# Fitting a nanobody to an acidic site on a DUF2442 protein

The target, a DUF2442 domain-containing protein from Bacteroidota, presents strands and loops where acidic side chains lie among hydrophobic ones. A binder has to cover the nonpolar patches without stranding the neighboring charges away from water. Every structure and effect on binding described here comes from computation, not experiment.

Target sequence: MNTLERTLSIINVSFKDNSTMILDLSNKRSVYIPLNEFPVIAALTSEERGDFEIIDDEYLSFLEIDEIYSLKELIG

Starting nanobody: QVQLQESGGGLVQAGGSLRLSCTVSGRTRSVKTVGWFRQAAGKGREFVAAMRWRSGTTYHTDSVKGRFTISKDSAKNTMYLQMNSLKPEDTAVYYCAHAYILNPETLEFLVRNWGQGTQVTVSS

Predicted complex (target, then binder):
Amino acid sequence: MNTLERTLSIINVSFKDNSTMILDLSNKRSVYIPLNEFPVIAALTSEERGDFEIIDDEYLSFLEIDEIYSLKELIG
Amino acid sequence: QVQLQESGGGLVQAGGSLRLSCTVSGRTRSVKTVGWFRQAAGKGREFVAAMRWRSGTTYHTDSVKGRFTISKDSAKNTMYLQMNSLKPEDTAVYYCAHAYILNPETLEFLVRNWGQGTQVTVSS
Repeated sequence: MNTLERTLSIINVSFKDNSTMILDLSNKRSVYIPLNEFPVIAALTSEERGDFEIIDDEYLSFLEIDEIYSLKELIG
Repeated sequence: QVQLQESGGGLVQAGGSLRLSCTVSGRTRSVKTVGWFRQAAGKGREFVAAMRWRSGTTYHTDSVKGRFTISKDSAKNTMYLQMNSLKPEDTAVYYCAHAYILNPETLEFLVRNWGQGTQVTVSS
């Protein structure tokens, strides 16, 4: 049975000052996430953090990281 | 884009062995996990085994643990599934898949793309 709830989506990801990850969401809001909450992402260089993919509007994947991150995991 | 080509399927008697191959080509730098799924006639695809491409960490569903071994040859960009002690219930089309691991403890995967499949038939 499919859920009737609206699906929140990742529209864009950006980074500020090597300290903050910004998620732009489909509800027109942005979430500011301290990078130190995600040590593996924080350990990437700025160039590596820019090499990402949004998968199925719900997952964030970085080329240099094996794990992918769900929106739920990111905004918690 | 990642392309997957399976080979090595065939007919074998129960108790026998087969080795499946999956050659990975295309944008291979982006490959995270490659694995094997199987589909018996009239059923959905089910997880069999997978490997994290860079680290070599492997995962197996309970029903094949101890009988199937996944490995790779990095020089050939080829993953193998060695299937020993085969049973009639292992009969299926086996698909190579490029996937992301969502939960390694529950063996949940997000499959990005599939190979064409190779038939394995185990006779009694």

Numbering runs sequentially along each chain rather than by an antibody scheme. All mutations are in the binder, and each variant is compared with the parent sequence, the best design so far.

## Serine 30 to glycine, lysine 32 to arginine, leucine 102 to serine

Predicted binding after these mutations is reduced, and no reliable pose emerges. In the parent, CDR1's Ser30 only grazes the target, but Lys32 hydrogen-bonds to the target's backbone at Phe62, Leu63 and Ile65, while CDR3's Leu102 rests on its Tyr59 and Ile68. Arginine may fit that backbone poorly, or serine may offer too little nonpolar surface.

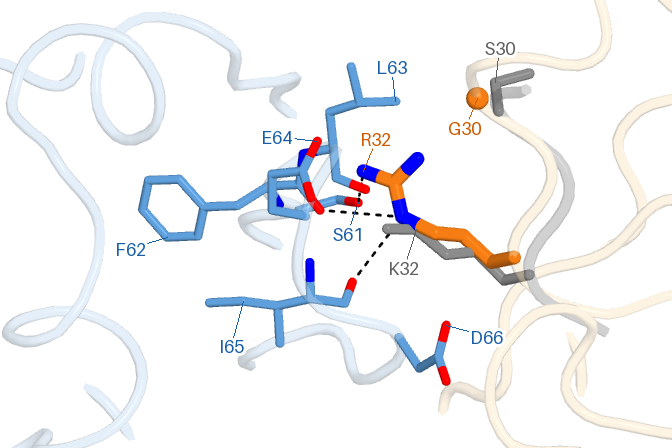
Lysine 32 to arginine and serine 30 to glycine near target residues Ser61 to Asp66, with old side chains gray, new ones orange and the target blue. Here and below, any dashes link polar atoms that lie close in one sampled model; the discussion ignores those that don't recur across predictions.

## Arginine 112 to asparagine

With asparagine here, the binder is predicted to hold on about as tightly as the parent, which stays. CDR3's Arg112 forms salt bridges with the target's Glu53 and Asp56 and touches Ile55; asparagine makes no lasting contact. Those ion pairs may barely repay the cost of shedding water.

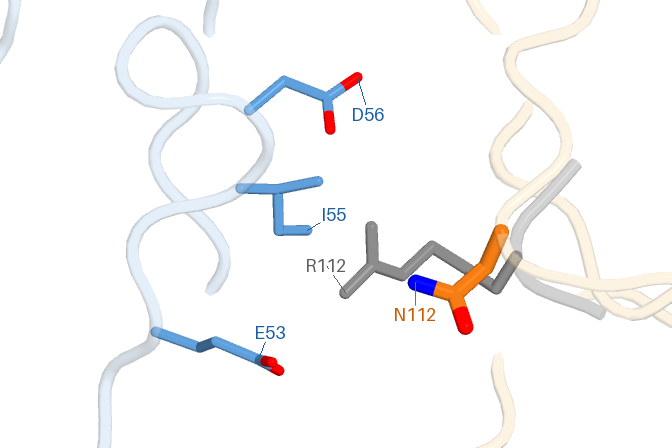
Arginine 112 to asparagine beside the target's Glu53, Ile55 and Asp56.

## Leucine 102 to valine

This mutation makes the modelled interaction stronger and is carried forward. The shorter side chain keeps the target's Ile68 but leaves Tyr59. Among other shifts, binder Lys32 gains a hydrogen bond to target Ser61, and binder Arg54 a salt bridge to Asp66. Valine may let the surrounding loops settle better.

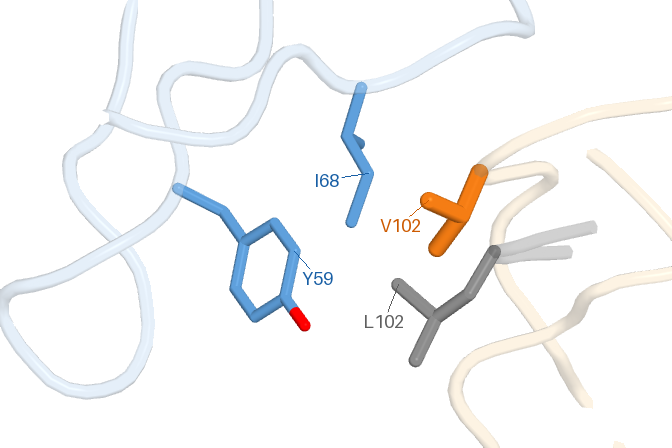
Leucine 102 to valine beside the target's Tyr59 and Ile68.

## Arginine 52 to valine, leucine 110 to isoleucine, arginine 112 to histidine

This variant is predicted to bind more loosely than the parent. In CDR2, valine touches the target's Asp66 but cannot replace Arg52's salt bridges to Asp66 and Glu67. In CDR3, Ile110 keeps target Tyr59 and loses Ile68. His112's new hydrogen bond to target Asp56 apparently does not compensate.

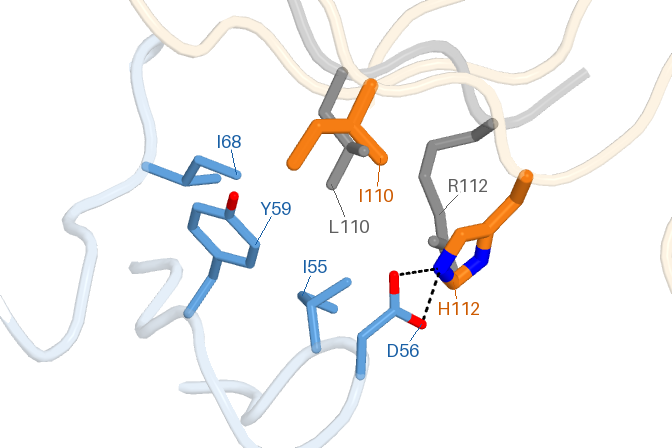
Leucine 110 to isoleucine and arginine 112 to histidine near the target's Ile55, Asp56, Tyr59 and Ile68.

## Tyrosine 100 to serine, isoleucine 101 to phenylalanine, arginine 112 to phenylalanine

These mutations make computed binding much weaker, leaving the pose uncertain. In the parent's CDR3, Tyr100 covers the target's Ile55 and Ile68, while Ile101 lies against Glu67 and pairs its backbone with Ile68. Removing one ring and crowding another in next door could disrupt this patch.

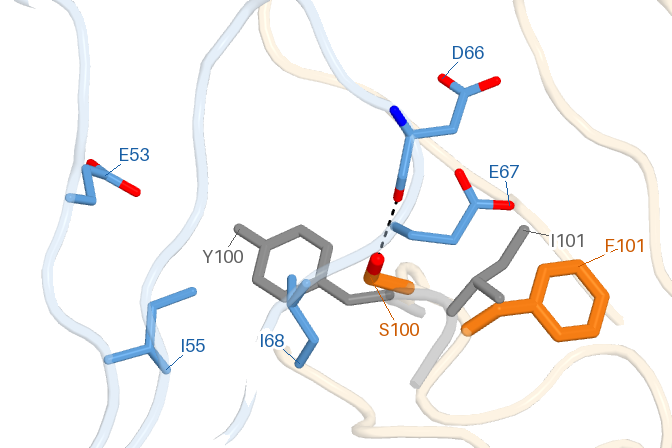
Tyrosine 100 to serine and isoleucine 101 to phenylalanine near the target's Glu53, Ile55, Asp66, Glu67 and Ile68.

## Arginine 29 to tryptophan, leucine 110 to tyrosine

Predicted binding improves, and this pair enters the parent sequence. CDR1's Trp29 lies against the target's Leu63, which arginine only brushed. Tyr110 keeps leucine's contacts with target Tyr59 and Ile68, adds Ile55 and Asp56, and hydrogen-bonds to Asp56. A ring with a hydroxyl seems suited to a nonpolar patch with an acidic rim, though either mutation could contribute.

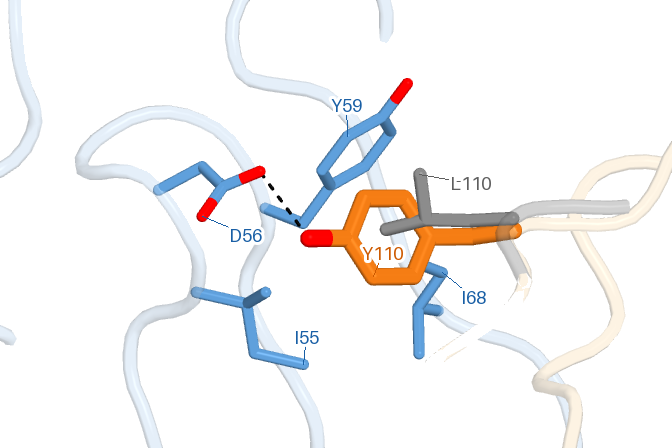
Leucine 110 to tyrosine among the target's Ile55, Asp56, Tyr59 and Ile68.

## Isoleucine 101 to threonine

With threonine here, the binder is expected to hold far more loosely than the parent. Both residues touch the target's Glu67 and make the backbone hydrogen bond with Ile68, so the contacts do not explain the drop. Isoleucine's greater nonpolar bulk may matter.

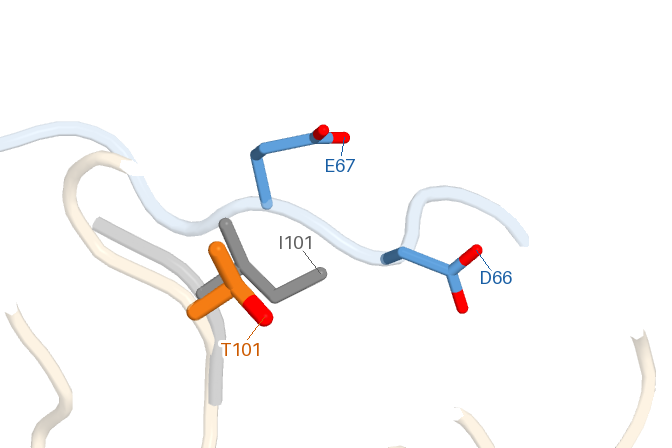
Isoleucine 101 to threonine beside the target's Asp66 and Glu67.

## Serine 30 to alanine, arginine 54 to asparagine, tyrosine 110 to aspartate

Relative to the parent, the modelled interaction is much weaker, with no dependable pose. The parent's Arg54 bonds to the target's Leu63 backbone and pairs with Glu64. This variant removes that positive charge and puts a negative one where Tyr110 meets target Asp56, plausibly causing repulsion.

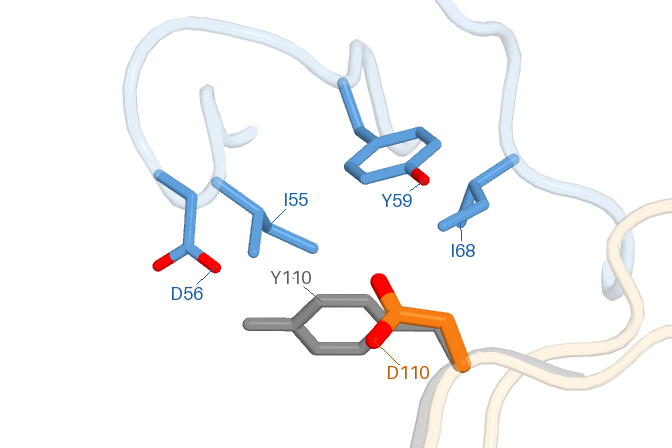
Tyrosine 110 to aspartate, overlaid on the earlier pose, near the target's Ile55, Asp56, Tyr59 and Ile68.

## Tyrosine 110 to glutamine

This variant is predicted to be far looser than the parent and cannot be placed with confidence. The single mutation isolates the value of Tyr110. Glutamine can donate hydrogen bonds, but presumably cannot replace a ring spread over the target's Ile55, Tyr59 and Ile68.

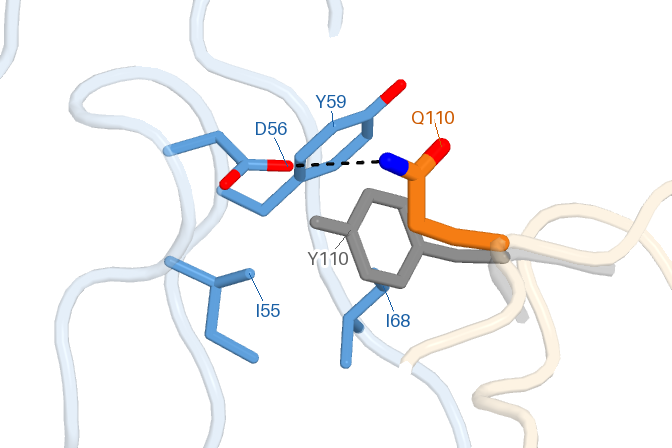
Tyrosine 110 to glutamine near the target's Ile55, Asp56, Tyr59 and Ile68.

## Valine 102 to leucine, tyrosine 110 to leucine, valine 111 to threonine

These mutations make predicted binding much weaker. Both leucines touch the target's Tyr59 and Ile68, but position 110 loses Ile55 and the hydrogen bond to Asp56. Binder residue 111 has no stable contact either way. Undoing two earlier substitutions is the likeliest cause.

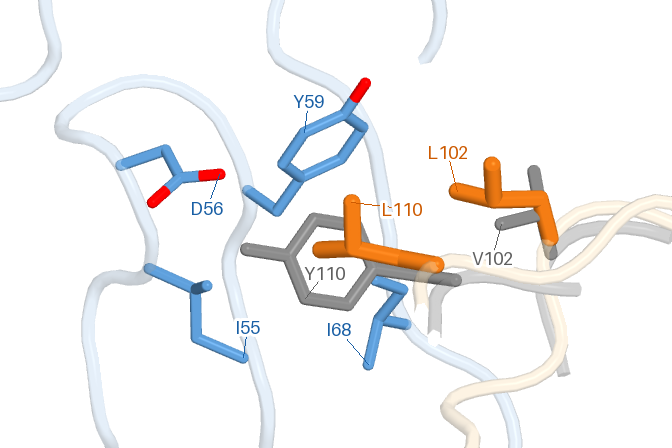
Tyrosine 110 to leucine and valine 102 to leucine near the target's Ile55, Asp56, Tyr59 and Ile68.

## Tryptophan 29 to arginine, threonine 33 to alanine, tyrosine 110 to leucine

Computed binding is reduced. Arg29 only skims the target's Leu63, Leu110 retains just Tyr59, and CDR1's position 33 has no steady contact before or after. A new hydrogen bond from binder Tyr100 to target Glu53 seemingly cannot offset losing two aromatic side chains.

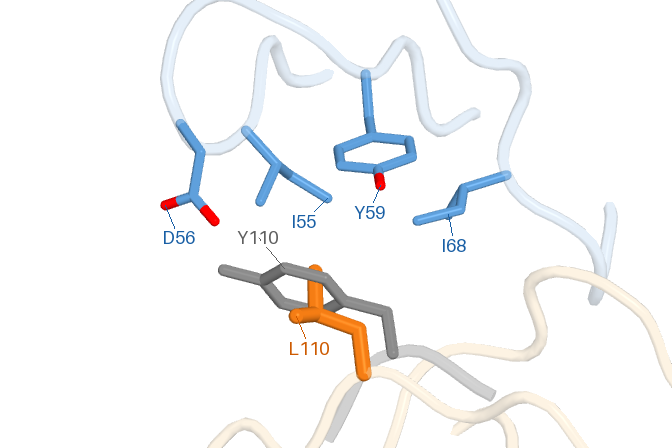
Tyrosine 110 to leucine near the target's Ile55, Asp56, Tyr59 and Ile68.

## Asparagine 103 to serine

With serine at this CDR3 position, the binder is predicted to hold about as tightly as the parent, which is retained. Neither side chain engages the target consistently, which fits the neutral result.

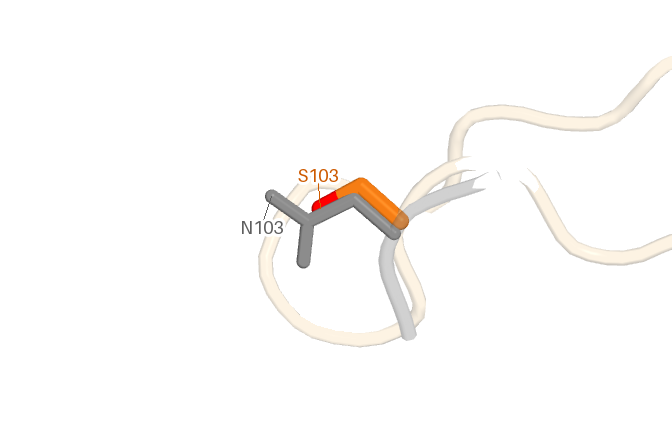
Asparagine 103 to serine, with no target residue close enough to draw.

## Asparagine 103 to serine, threonine 106 to glycine, valine 111 to isoleucine

Together these make the modelled interaction stronger, and all three are carried forward. Ser103 now touches the target's Glu67 and Tyr69, pairs its backbone with Ile68, and hydrogen-bonds to the helical Glu73. Binder positions 106 and 111 still make no lasting contact. Since serine alone changes little, its companions may reshape CDR3 to bring it within reach, perhaps through glycine's flexibility.

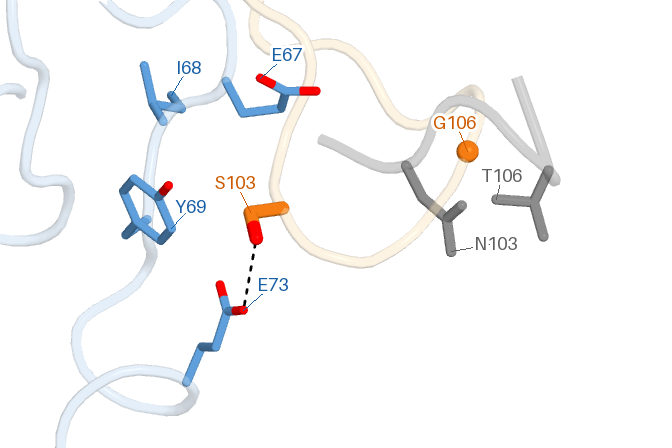
Asparagine 103 to serine and threonine 106 to glycine, with the old binder overlaid on the new pose, near the target's Glu67, Ile68, Tyr69 and Glu73.

## Arginine 54 to glycine, tyrosine 100 to phenylalanine, tyrosine 110 to histidine

This variant is expected to bind far more loosely than the parent. Arg54 is by now a marginal contact, and Phe100 preserves the packing on the target's Ile55 and Ile68. His110 keeps the hydrogen bond to target Asp56 but misses Ile55, while binder Trp29 leaves target Leu63. Reduced nonpolar coverage may be responsible.

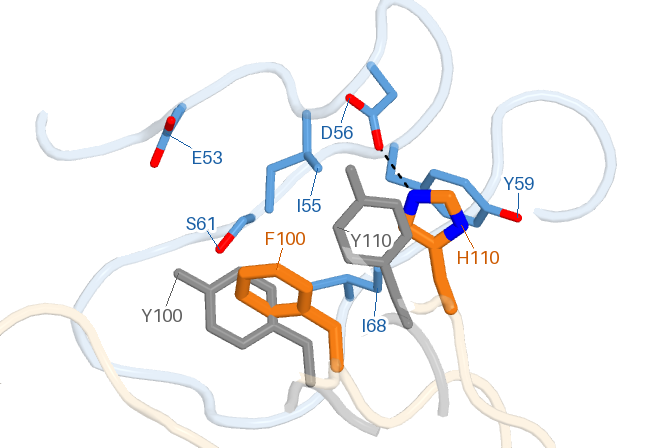
Tyrosine 110 to histidine and tyrosine 100 to phenylalanine near the target's Glu53, Ile55, Asp56, Tyr59, Ser61 and Ile68.

## Arginine 52 to glutamine

This mutation makes predicted binding much weaker. Glutamine touches the target's Asp66 but loses the salt bridges to Asp66 and Glu67, and binder Ser103 loses its backbone bond to target Ile68. The charge at 52 appears to anchor the binder and help hold CDR3 in place.

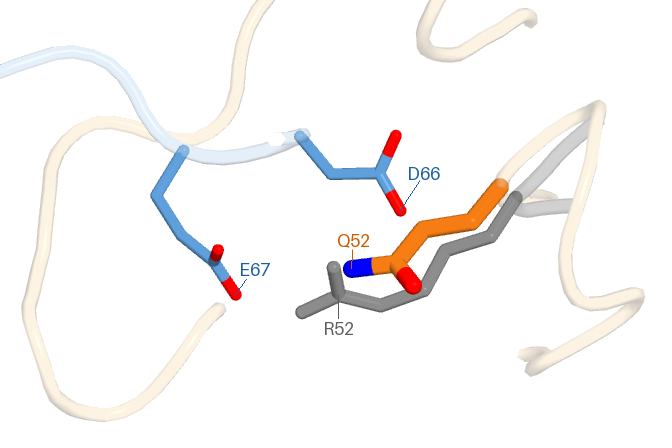
Arginine 52 to glutamine beside the target's Asp66 and Glu67.

## Lysine 32 to tyrosine, tyrosine 110 to tryptophan, arginine 112 to tyrosine

Modelled binding is sharply reduced, with no trustworthy pose. Tyrosine cannot reproduce Lys32's several hydrogen bonds to the target backbone, tryptophan lacks Tyr110's hydroxyl, and Arg112's pairing with target Glu53 is removed. The individual effects cannot be separated.

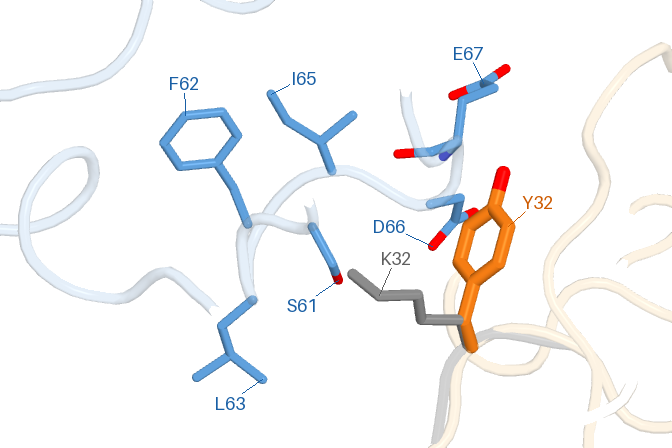
Lysine 32 to tyrosine, overlaid on the earlier pose, near the target's Ser61, Phe62, Leu63, Ile65, Asp66 and Glu67.

## Serine 30 to asparagine, tyrosine 100 to isoleucine, tyrosine 110 to valine

The binder is predicted to hold far more loosely than the parent, and its placement is unresolved. Ser30 is peripheral, but both tyrosines cover the target's Ile55 and Ile68. Shorter, branched side chains probably cannot span that surface.

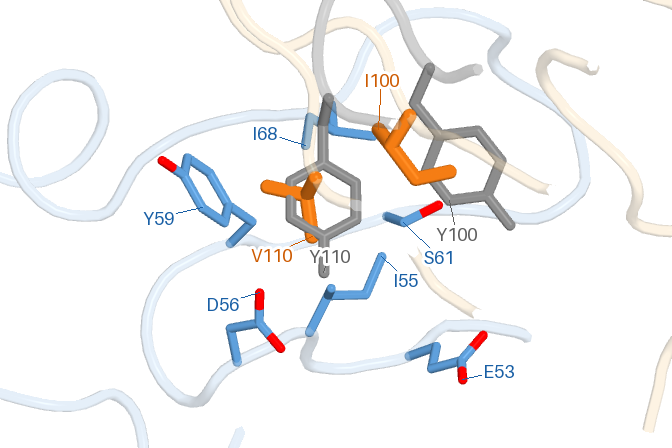
Tyrosine 110 to valine and tyrosine 100 to isoleucine near the target's Glu53, Ile55, Asp56, Tyr59, Ser61 and Ile68.

## Arginine 52 to histidine, arginine 54 to glutamine, arginine 112 to alanine

Relative to the parent, the computed interaction is much weaker. His52 hydrogen-bonds to the target's Asp66 but forms neither salt bridge, while Gln54 and Ala112 make no steady contact. Three positive charges leave an acidic interface, and the earlier single mutations suggest that Arg52 is missed more than Arg112.

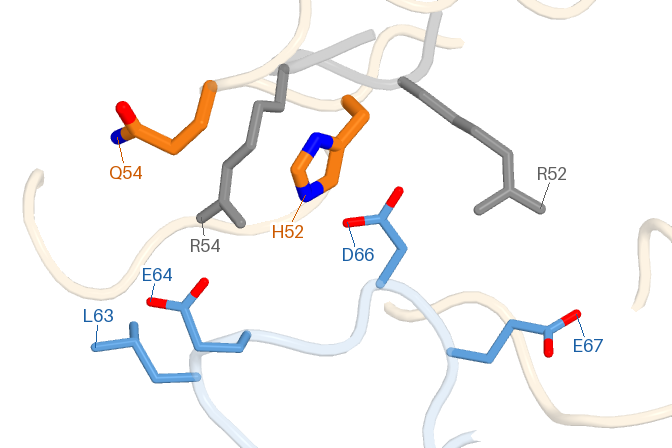
Arginine 52 to histidine and arginine 54 to glutamine near the target's Leu63, Glu64, Asp66 and Glu67.

## What this target wants from a binder

The best design carries Trp29, Val102, Ser103, Gly106, Tyr110 and Ile111. It is predicted to bind far better than the starting nanobody, with a confidently modelled interface.

Final sequence: QVQLQESGGGLVQAGGSLRLSCTVSGRTWSVKTVGWFRQAAGKGREFVAAMRWRSGTTYHTDSVKGRFTISKDSAKNTMYLQMNSLKPEDTAVYYCAHAYIVSPEGLEFYIRNWGQGTQVTVSS

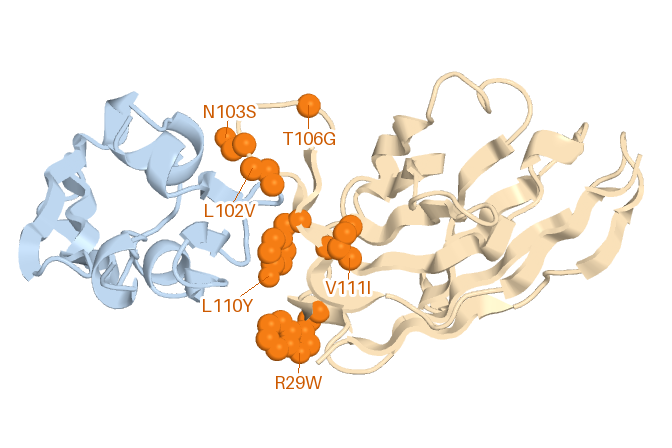
The final complex, with the target pale blue, the binder pale orange and side chains that differ from the start as orange spheres.

The predictions favor aromatic cover over the target's Ile55, Tyr59 and Ile68, supplied by binder Tyr100 and especially Tyr110, which also hydrogen-bonds to target Asp56. They prefer isoleucine to threonine at binder position 101 and valine to leucine at 102. Binder Ser103 adds backbone pairing with target Ile68, but only alongside the changes at 106 and 111. Binder Trp29 covers target Leu63, though its contribution is never isolated.

Positive charge is favored in specific places. Binder Arg52 bridges the target's Asp66 and Glu67, and Lys32 bonds to the loop backbone, although it is only ever replaced together with other residues. Arg112 appears dispensable in the starting design. The predictions argue against neutralizing position 52, making 101 polar, or exchanging the ring at 110 for a small, polar or acidic side chain.